# Minibinder variants against proteasome subunit beta

The target was proteasome subunit beta from Xanthomonadaceae.

Target sequence: MTTLAFDGRLVAIDSQVTAGDLRYEEEKFYRTTDTTGRDLVVFGAGTTSHIQRAVRELSEGFDELTKGEYTILVVGLRDNPVAFYHDGLPLDLRRDFLVAGSGGAIALAAMKAGHNATEAVLMACSTDLYSGPPVQTYDTFNKRFLRKRT

Starting binder sequence: QFFNYEDYTNEEAEESLKKLEAKISPLQVIYHAYRIKQSKKKISKEVLKRALKLLKSEKVKSFLTSPNNEDEDEEEVRKKYIKFLKKRIKQQ

Structure prediction before any mutation:
Amino acid sequence: MTTLAFDGRLVAIDSQVTAGDLRYEEEKFYRTTDTTGRDLVVFGAGTTSHIQRAVRELSEGFDELTKGEYTILVVGLRDNPVAFYHDGLPLDLRRDFLVAGSGGAIALAAMKAGHNATEAVLMACSTDLYSGPPVQTYDTFNKRFLRKRT
Amino acid sequence: QFFNYEDYTNEEAEESLKKLEAKISPLQVIYHAYRIKQSKKKISKEVLKRALKLLKSEKVKSFLTSPNNEDEDEEEVRKKYIKFLKKRIKQQ
């Protein structure tokens, strides 16, 4: 279970993995390089093995990603590309708010109320049982991760 | 497959402006100006002037000068984009 949010600049994601009654902290993003030498970060919500397969497929230059139970946001580390995939299908971004995961609706409402993506995911972590801090944020304008928020 | 900010078109910029003119969102006004700055596509003088008007609006200015804004120094960012838009308008 995950809260992933994009506000047009910031990509924010929670760190909670839930297994039965147990809670673990893990990073929910992946670094890779595609066949053109582009360094990427992939933020994912959904089935972990399906997300990891999608990351591998991106690194290997597949024209189409395999279908699966996932949503990913892909950003370039050195340029300005952003791509969004849902169940293996690329979706056209219109630079509106994007959300995925169990806390997505909470994060969307927060961003529509004027909050940035980091604040929106923090609010989702306070309400969604399956999302939790720290919130990790990537700034697509400055091409860097921000300090983790608790 | 990737959307590159350099490919941000005049049509896309105008569509975003219509939404922002109907309901000003201070953060989104700044993000819109960033996309225009990154774009290598021609953005019309009309769209640039409308974007500049939003950046200068009291609602955006008063939000970004709030003492409790803990994001990046967004007033300095706003001033930077005002300067950029004015320069781009003059060059066209």
């Amino acid at each position: 279970m995950t809260t992933l949010a994009f506000d047009g600049r910031l990509v924010a994601i929670d760190s909670q993995v839930t297994a039965g009654d147990l809670r673990y902290e893990e990073e929910k993003f992946y670094r890779t390089t595609d066949t053109t030498g582009r360094d990427l970060v992939v933020f994912g919500a959904g089935t972990t093995s399906h997300i990891q397969r999608a990351v591998r497929e991106l690194s290997e230059g597949f024209d189409e990603l395999t279908k699966g139970e996932y949503t990913i946001l892909v950003v370039g580390l050195r340029d300005n590309p952003v791509a969004f995939y849902h169940d293996g299908l690329p979706l056209d971004l219109r630079r509106d708010f994007l959300v995925a995961g169990s806390g997505g609706a909470i994060a969307l409402a927060a961003m529509k109320a004027g909050h940035n993506a980091t604040e929106a995911v923090l609010m989702a972590c306070s309400t969604d049982l399956y999302s939790g801090p720290p919130v990790q944020t990537y700034d697509t304008f400055n091409k860097r991760f921000l300090r983790k928020r608790t | 497959q990737f959307f590159n900010y350099e490919d941000y078109t005049n049509e896309e910029a105008e569509e975003s402006l219509k939404k922002l003119e109907a309901k000003i969102s201070p953060l989104q006004v700044i993000y819109h100006a960033y996309r225009i700055k990154q774009s290598k596509k021609k953005i019309s003088k009309e769209v640039l002037k409308r974007a500049l008007k939003l950046l200068k609006s009291e609602k955006v200015k008063s939000f970004l000068t709030s003492p409790n804004n803990e994001d990046e120094d967004e007033e300095e960012v706003r001033k930077k984009y005002i300067k950029f838009l004015k320069k781009r308008i003059k060059q066209q």

All structures and outcomes described here were computed predictions, and none was confirmed by experiment.

Trial 1. Changing the binder from Y to I at position 34 and E to H at position 72 gave a large predicted loss. Y34, in helix 2, had rested against target F141, and the loop residue E72 had formed a salt bridge with target R9. The variant could not be placed reliably, so the loss of either contact may have mattered. The starting sequence remained the working design.

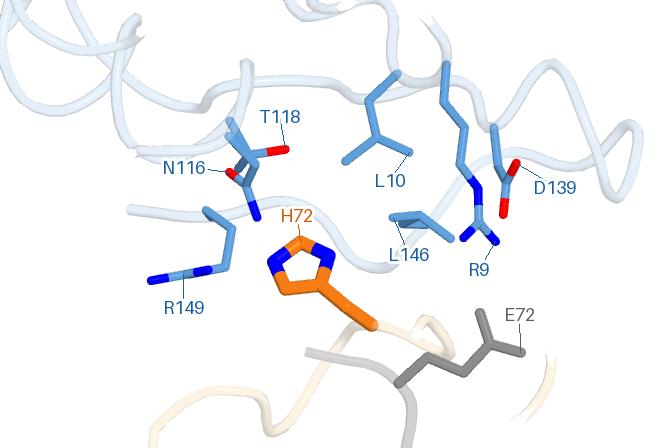
E to H at position 72 near target R9 and D139, with the old side chain gray, the new one orange and target residues blue. In every panel, a dashed line is a polar contact in that particular model; the discussion ignores those that don't recur across predictions.

Trial 2. With N to F at position 4 and Q to M at position 38, the binder scored far below the working design. N4 had only grazed target N80 and P81, and Q38 had no lasting contact. No dependable binding arrangement emerged, and these sparse contacts did not explain why. Neither mutation was kept.

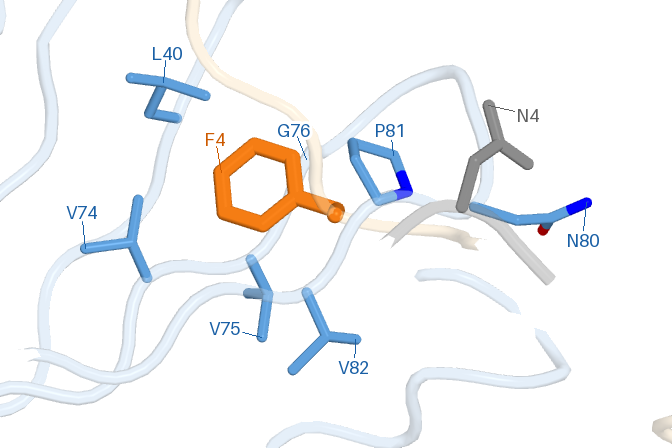
N to F at position 4, overlaid on the working design's pose, near target N80 and P81.

Trial 3. E to D at position 12 and V to F at position 77 made the modelled interaction much stronger. In helix 1, the shorter D12 kept the salt bridge to target R94 and also packed against it. In helix 5, F77 reached target R9 and F141, where valine had made no steady contact. Elsewhere, binder D71 and D73 gained salt bridges to target R9, binder Y34 gained a hydrogen bond to target N80, and binder Y5 lost its bond to target T140. The added aromatic packing was a plausible cause, although neither mutation was tested alone. Both entered the working design.

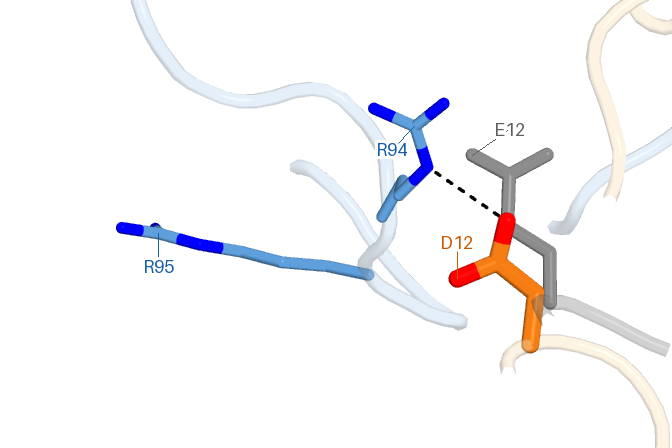
E to D at position 12, beside target R94 and R95.

Trial 4. L to R at position 27 was expected to help. Leucine at this helix 2 site had lain against target N116; arginine preserved that contact and added a hydrogen bond to the backbone of target G114. Its long side chain, tipped with hydrogen bond donors, probably suited this target loop better than a purely nonpolar one. The mutation was carried forward.

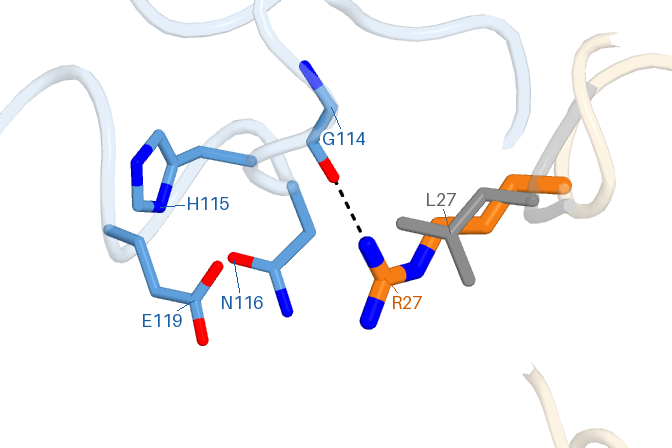
L to R at position 27, with target G114, H115, N116 and E119.

Trial 5. Y to F at position 5 left the modelled interaction about the same. The tyrosine had brushed target F6, G8, N80 and V82, while phenylalanine brushed only N80. The hydroxyl appeared to contribute little at this lightly engaged loop position, and the working design kept Y5.

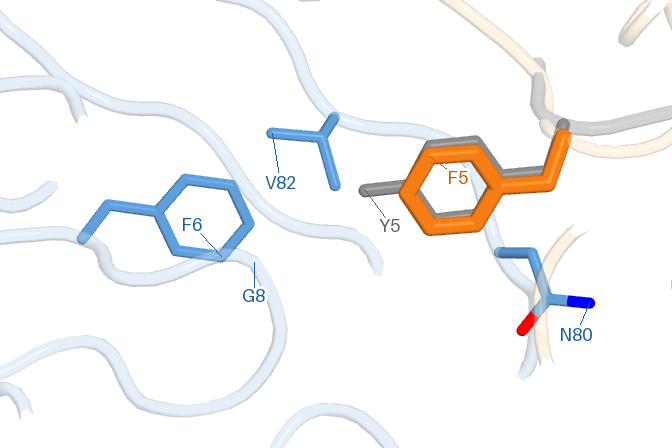
Y to F at position 5, with target F6, G8, N80 and V82.

Trial 6. A variant with F to W at position 2 and D to A at position 73 scored level with the working design and was not adopted. W2 retained the contacts with target L40, V74, P81, V82 and A83 and extended to R38. A73 gave up a salt bridge to target R9 and a hydrogen bond to target N142, but also removed a negative charge near target D139. These effects may have been small or may have cancelled.

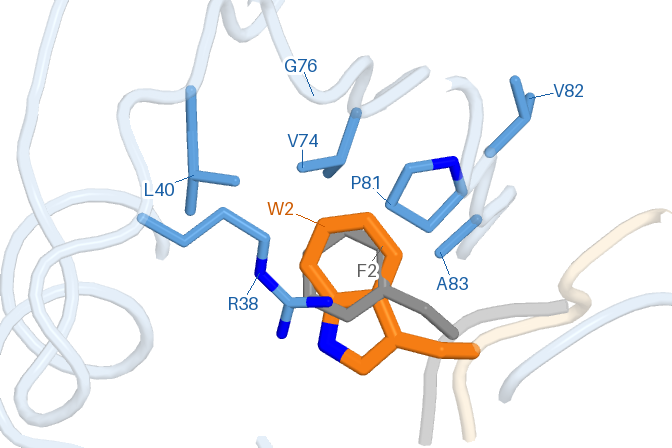
F to W at position 2, among target R38, L40, V74, P81 and A83.

Trial 7. D to N at position 12, together with Y to L at position 34, was expected to give a much weaker binder. The uncharged N12 lost both the salt bridge and the packing with target R94. L34 still lay against target F141 but had no hydroxyl to bond with target N80. New contacts from binder F2 to target L58 and Y85, and from binder F3 to target R38, evidently did not compensate. Either lost polar interaction could have been responsible, and the pair was dropped.

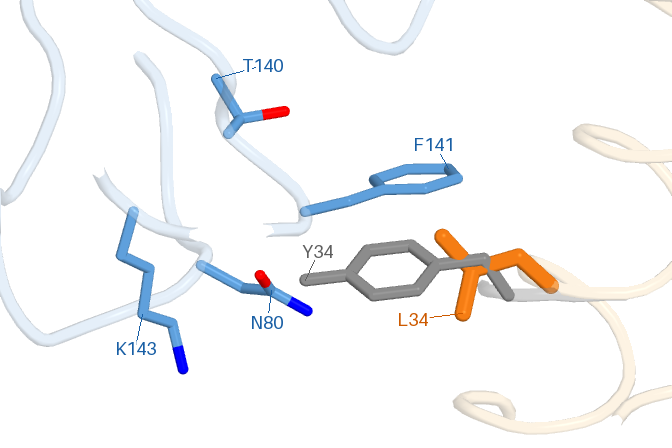
Y to L at position 34, near target N80 and F141.

Trial 8. A large predicted loss followed D to W at position 73 and E to Q at position 74. Both acids had formed salt bridges with target R9, whereas W73 only packed against it and Q74 scarcely reached it. Binder D71 also lost its bridge to R9, and binder Q38 its hydrogen bond to target N80, although binder E70 gained contacts around target H115 and N116. Stripping so much negative charge from around R9 was a likely cause, with the bulk of tryptophan another possibility. The working design was unchanged.

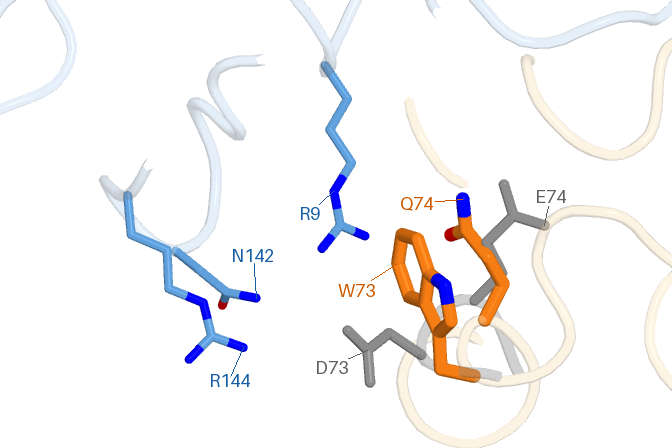
D to W at position 73 and E to Q at position 74, with target R9, N142 and R144.

Trial 9. F to Y at position 2 and Y to F at position 31 produced no appreciable predicted change, and neither was kept. Y2 held on to target L40 and A83 and gained R38, but no longer packed against V74, P81 or V82. In helix 2, F31 covered target D7, G8, R9 and F141 just as tyrosine had, suggesting that the ring mattered more than its hydroxyl.

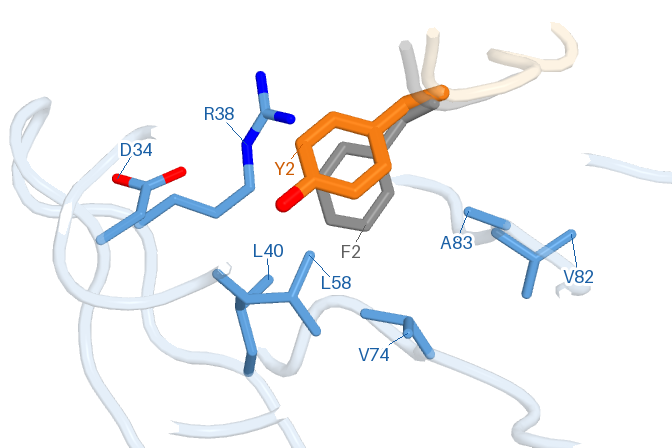
F to Y at position 2, near target R38, L40, V74 and A83.

Trial 10. The modelled interaction became much weaker with Q to K at position 28 and F to V at position 77. Q28 had hydrogen bonded to the backbone of target D7 and leaned on target F97, while F77 had covered target R9 and F141. The variant had no trustworthy placement and was discarded. The result fitted a role for the ring at position 77, but the new charge at position 28 could also have been responsible.

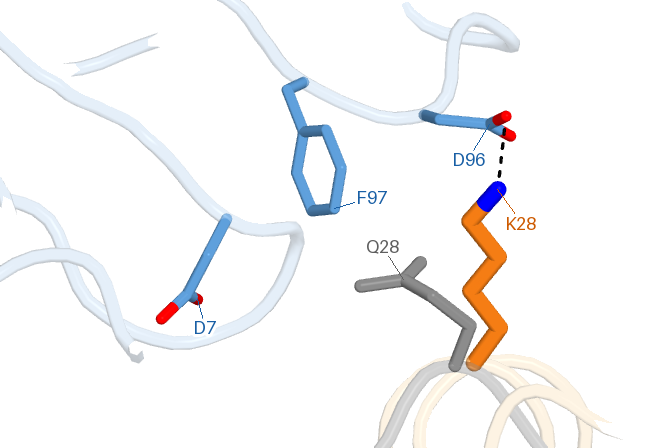
Q to K at position 28, with target D7, D96 and F97.

Trial 11. Combining F to L at position 2 with Y to F at position 81 was expected neither to help nor to hurt. The smaller L2 kept target V74, P81 and A83 but lost L40 and V82. In helix 5, F81 settled against target F141, which tyrosine had only skimmed. The packing changes may have been minor or offsetting, and the working design stayed as it was.

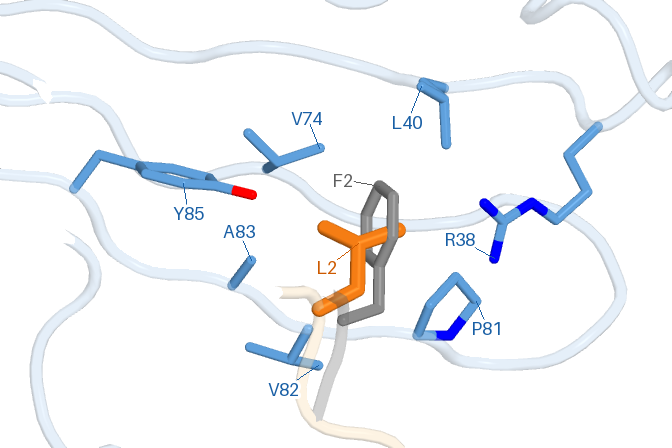
F to L at position 2, among target L40, V74, P81, V82 and A83.

Trial 12. With E to L at position 74 and E to A at position 75, the binder scored above the working design and replaced it. L74 traded a salt bridge with target R9 for a glancing contact, and position 75 had no steady partner before or after. Binder D71 also lost its bridge to R9, while binder E70 gained hydrogen bonds to target H115 and the backbone of target N116. The mutated residues' own contacts did not explain the gain. E70 may have contributed, though similar contacts had not rescued trial 8, where binder D73 was also replaced.

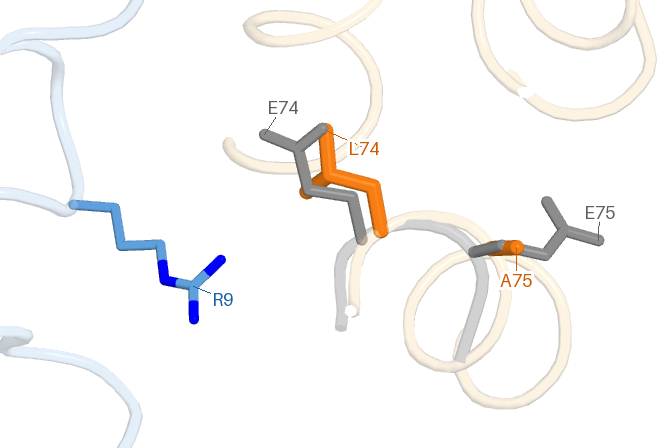
E to L at position 74 and E to A at position 75, with target R9.

Trial 13. Y to R at position 31 was expected to hurt considerably and was rejected. Arginine kept contact with target G8 but left D7, R9 and F141, instead forming a salt bridge and a backbone hydrogen bond with target D96. Binder E70 also lost its hold on target H115 and N116. The new charge pair was apparently a poor substitute for a ring seated against the target's loops.

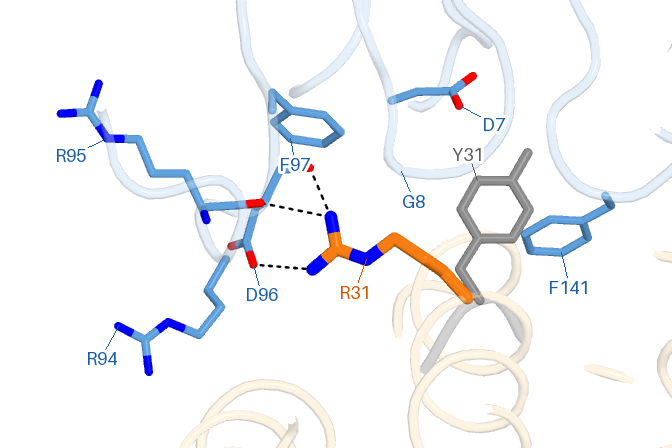
Y to R at position 31, near target D7, G8, D96 and F141.

Trial 14. F to L at position 2 and D to E at position 12 left the modelled interaction essentially unchanged and were not retained. L2 touched target P81 and A83 but lost L40 and V74. E12 matched the salt bridge and packing of aspartate with target R94. Charge therefore seemed more important than length at position 12, which pointed indirectly to binder F77 in trial 3.

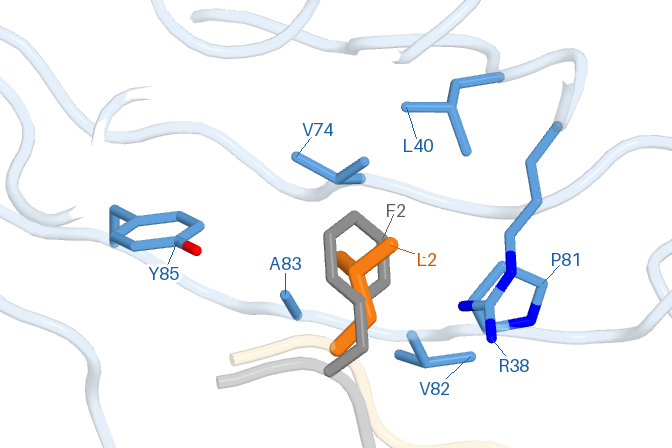
F to L at position 2, near target L40, V74, P81 and A83.

Trial 15. The mutation Y to H at position 31 scored on a par with the working design, which kept tyrosine. Histidine preserved the packing against target D7, G8, R9 and F141 and added a hydrogen bond to the D7 backbone. A smaller, more polar ring appeared sufficient, although the extra bond brought no net predicted gain.

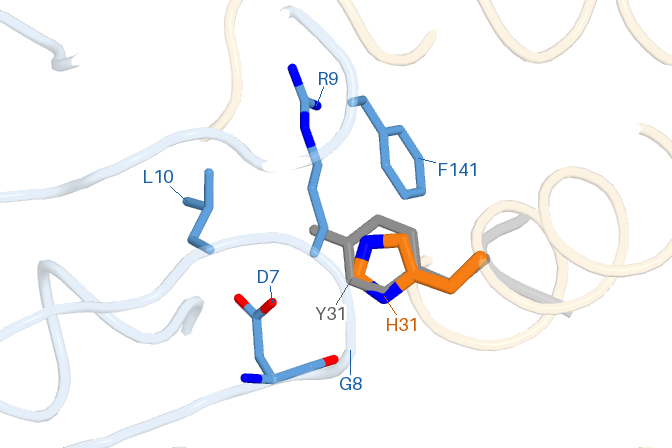
Y to H at position 31, with target D7, G8, R9 and F141.

Trial 16. F to Y at position 3 and K to I at position 19 were expected to yield a binder of similar strength. Y3 kept the backbone hydrogen bond with target V82, which needs no particular side chain, and packed against target L93 but no longer R94. I19 lost only a faint contact with target D96, and binder D71 came to rest against target N116. Neither mutation was carried forward.

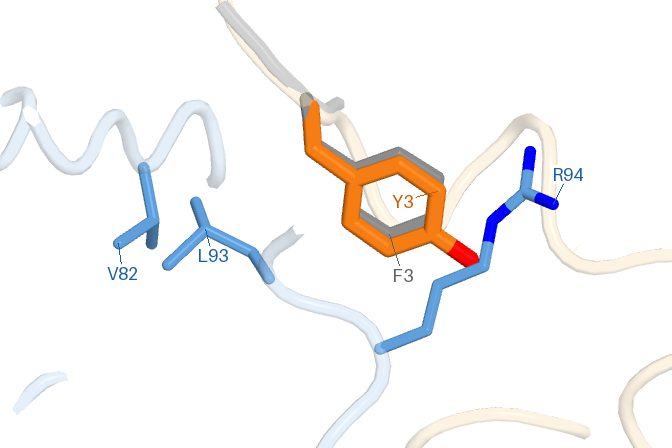
F to Y at position 3, with target V82, L93 and R94.

The best design overall came from trial 12 and scored far above the start, with a confidently predicted interface. It carried E to D at position 12, L to R at position 27, E to L at position 74, E to A at position 75 and V to F at position 77.

Final binder sequence: QFFNYEDYTNEDAEESLKKLEAKISPRQVIYHAYRIKQSKKKISKEVLKRALKLLKSEKVKSFLTSPNNEDEDLAEFRKKYIKFLKKRIKQQ

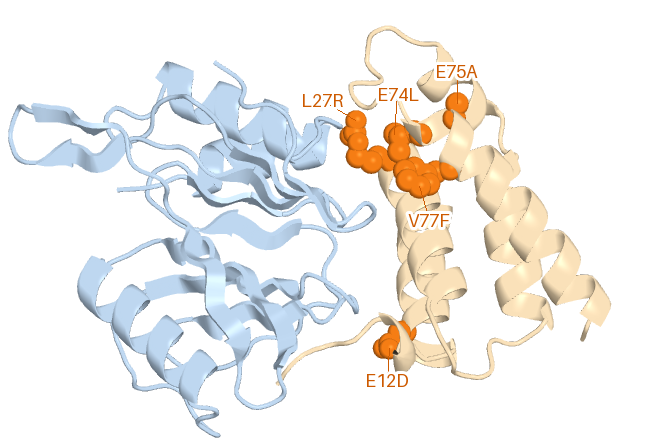
The final complex, with the target pale blue, the binder pale orange and side chains that differ from the start as orange spheres.

The predictions favored aromatic packing around target R9 and F141, from a ring at binder position 31 (Y, F or H) and probably phenylalanine at position 77. They also favored arginine at position 27, reaching the backbone of target G114, and apparently an acid of either length at position 12, facing target R94. Binder Q28 and Y34, bonded to target D7 and N80 respectively, looked worth preserving, although each was changed only in a pair. In the binder's first loop, F3 paired its backbone with target V82, and position 2 accepted F, W, Y or L against the nonpolar patch around target A83.

Near target R9, the predictions favored uncharged residues at binder positions 74 and 75 with D73 retained, an arrangement in which binder E70 engaged target H115 and N116. They disfavored arginine at position 31, the joint replacement of the acids at positions 73 and 74, and the pairs that removed the charge at position 12 or the ring at position 34 or 77. Nonpolar replacements at positions 4 and 38 together were also expected to hurt, for reasons the contacts did not reveal.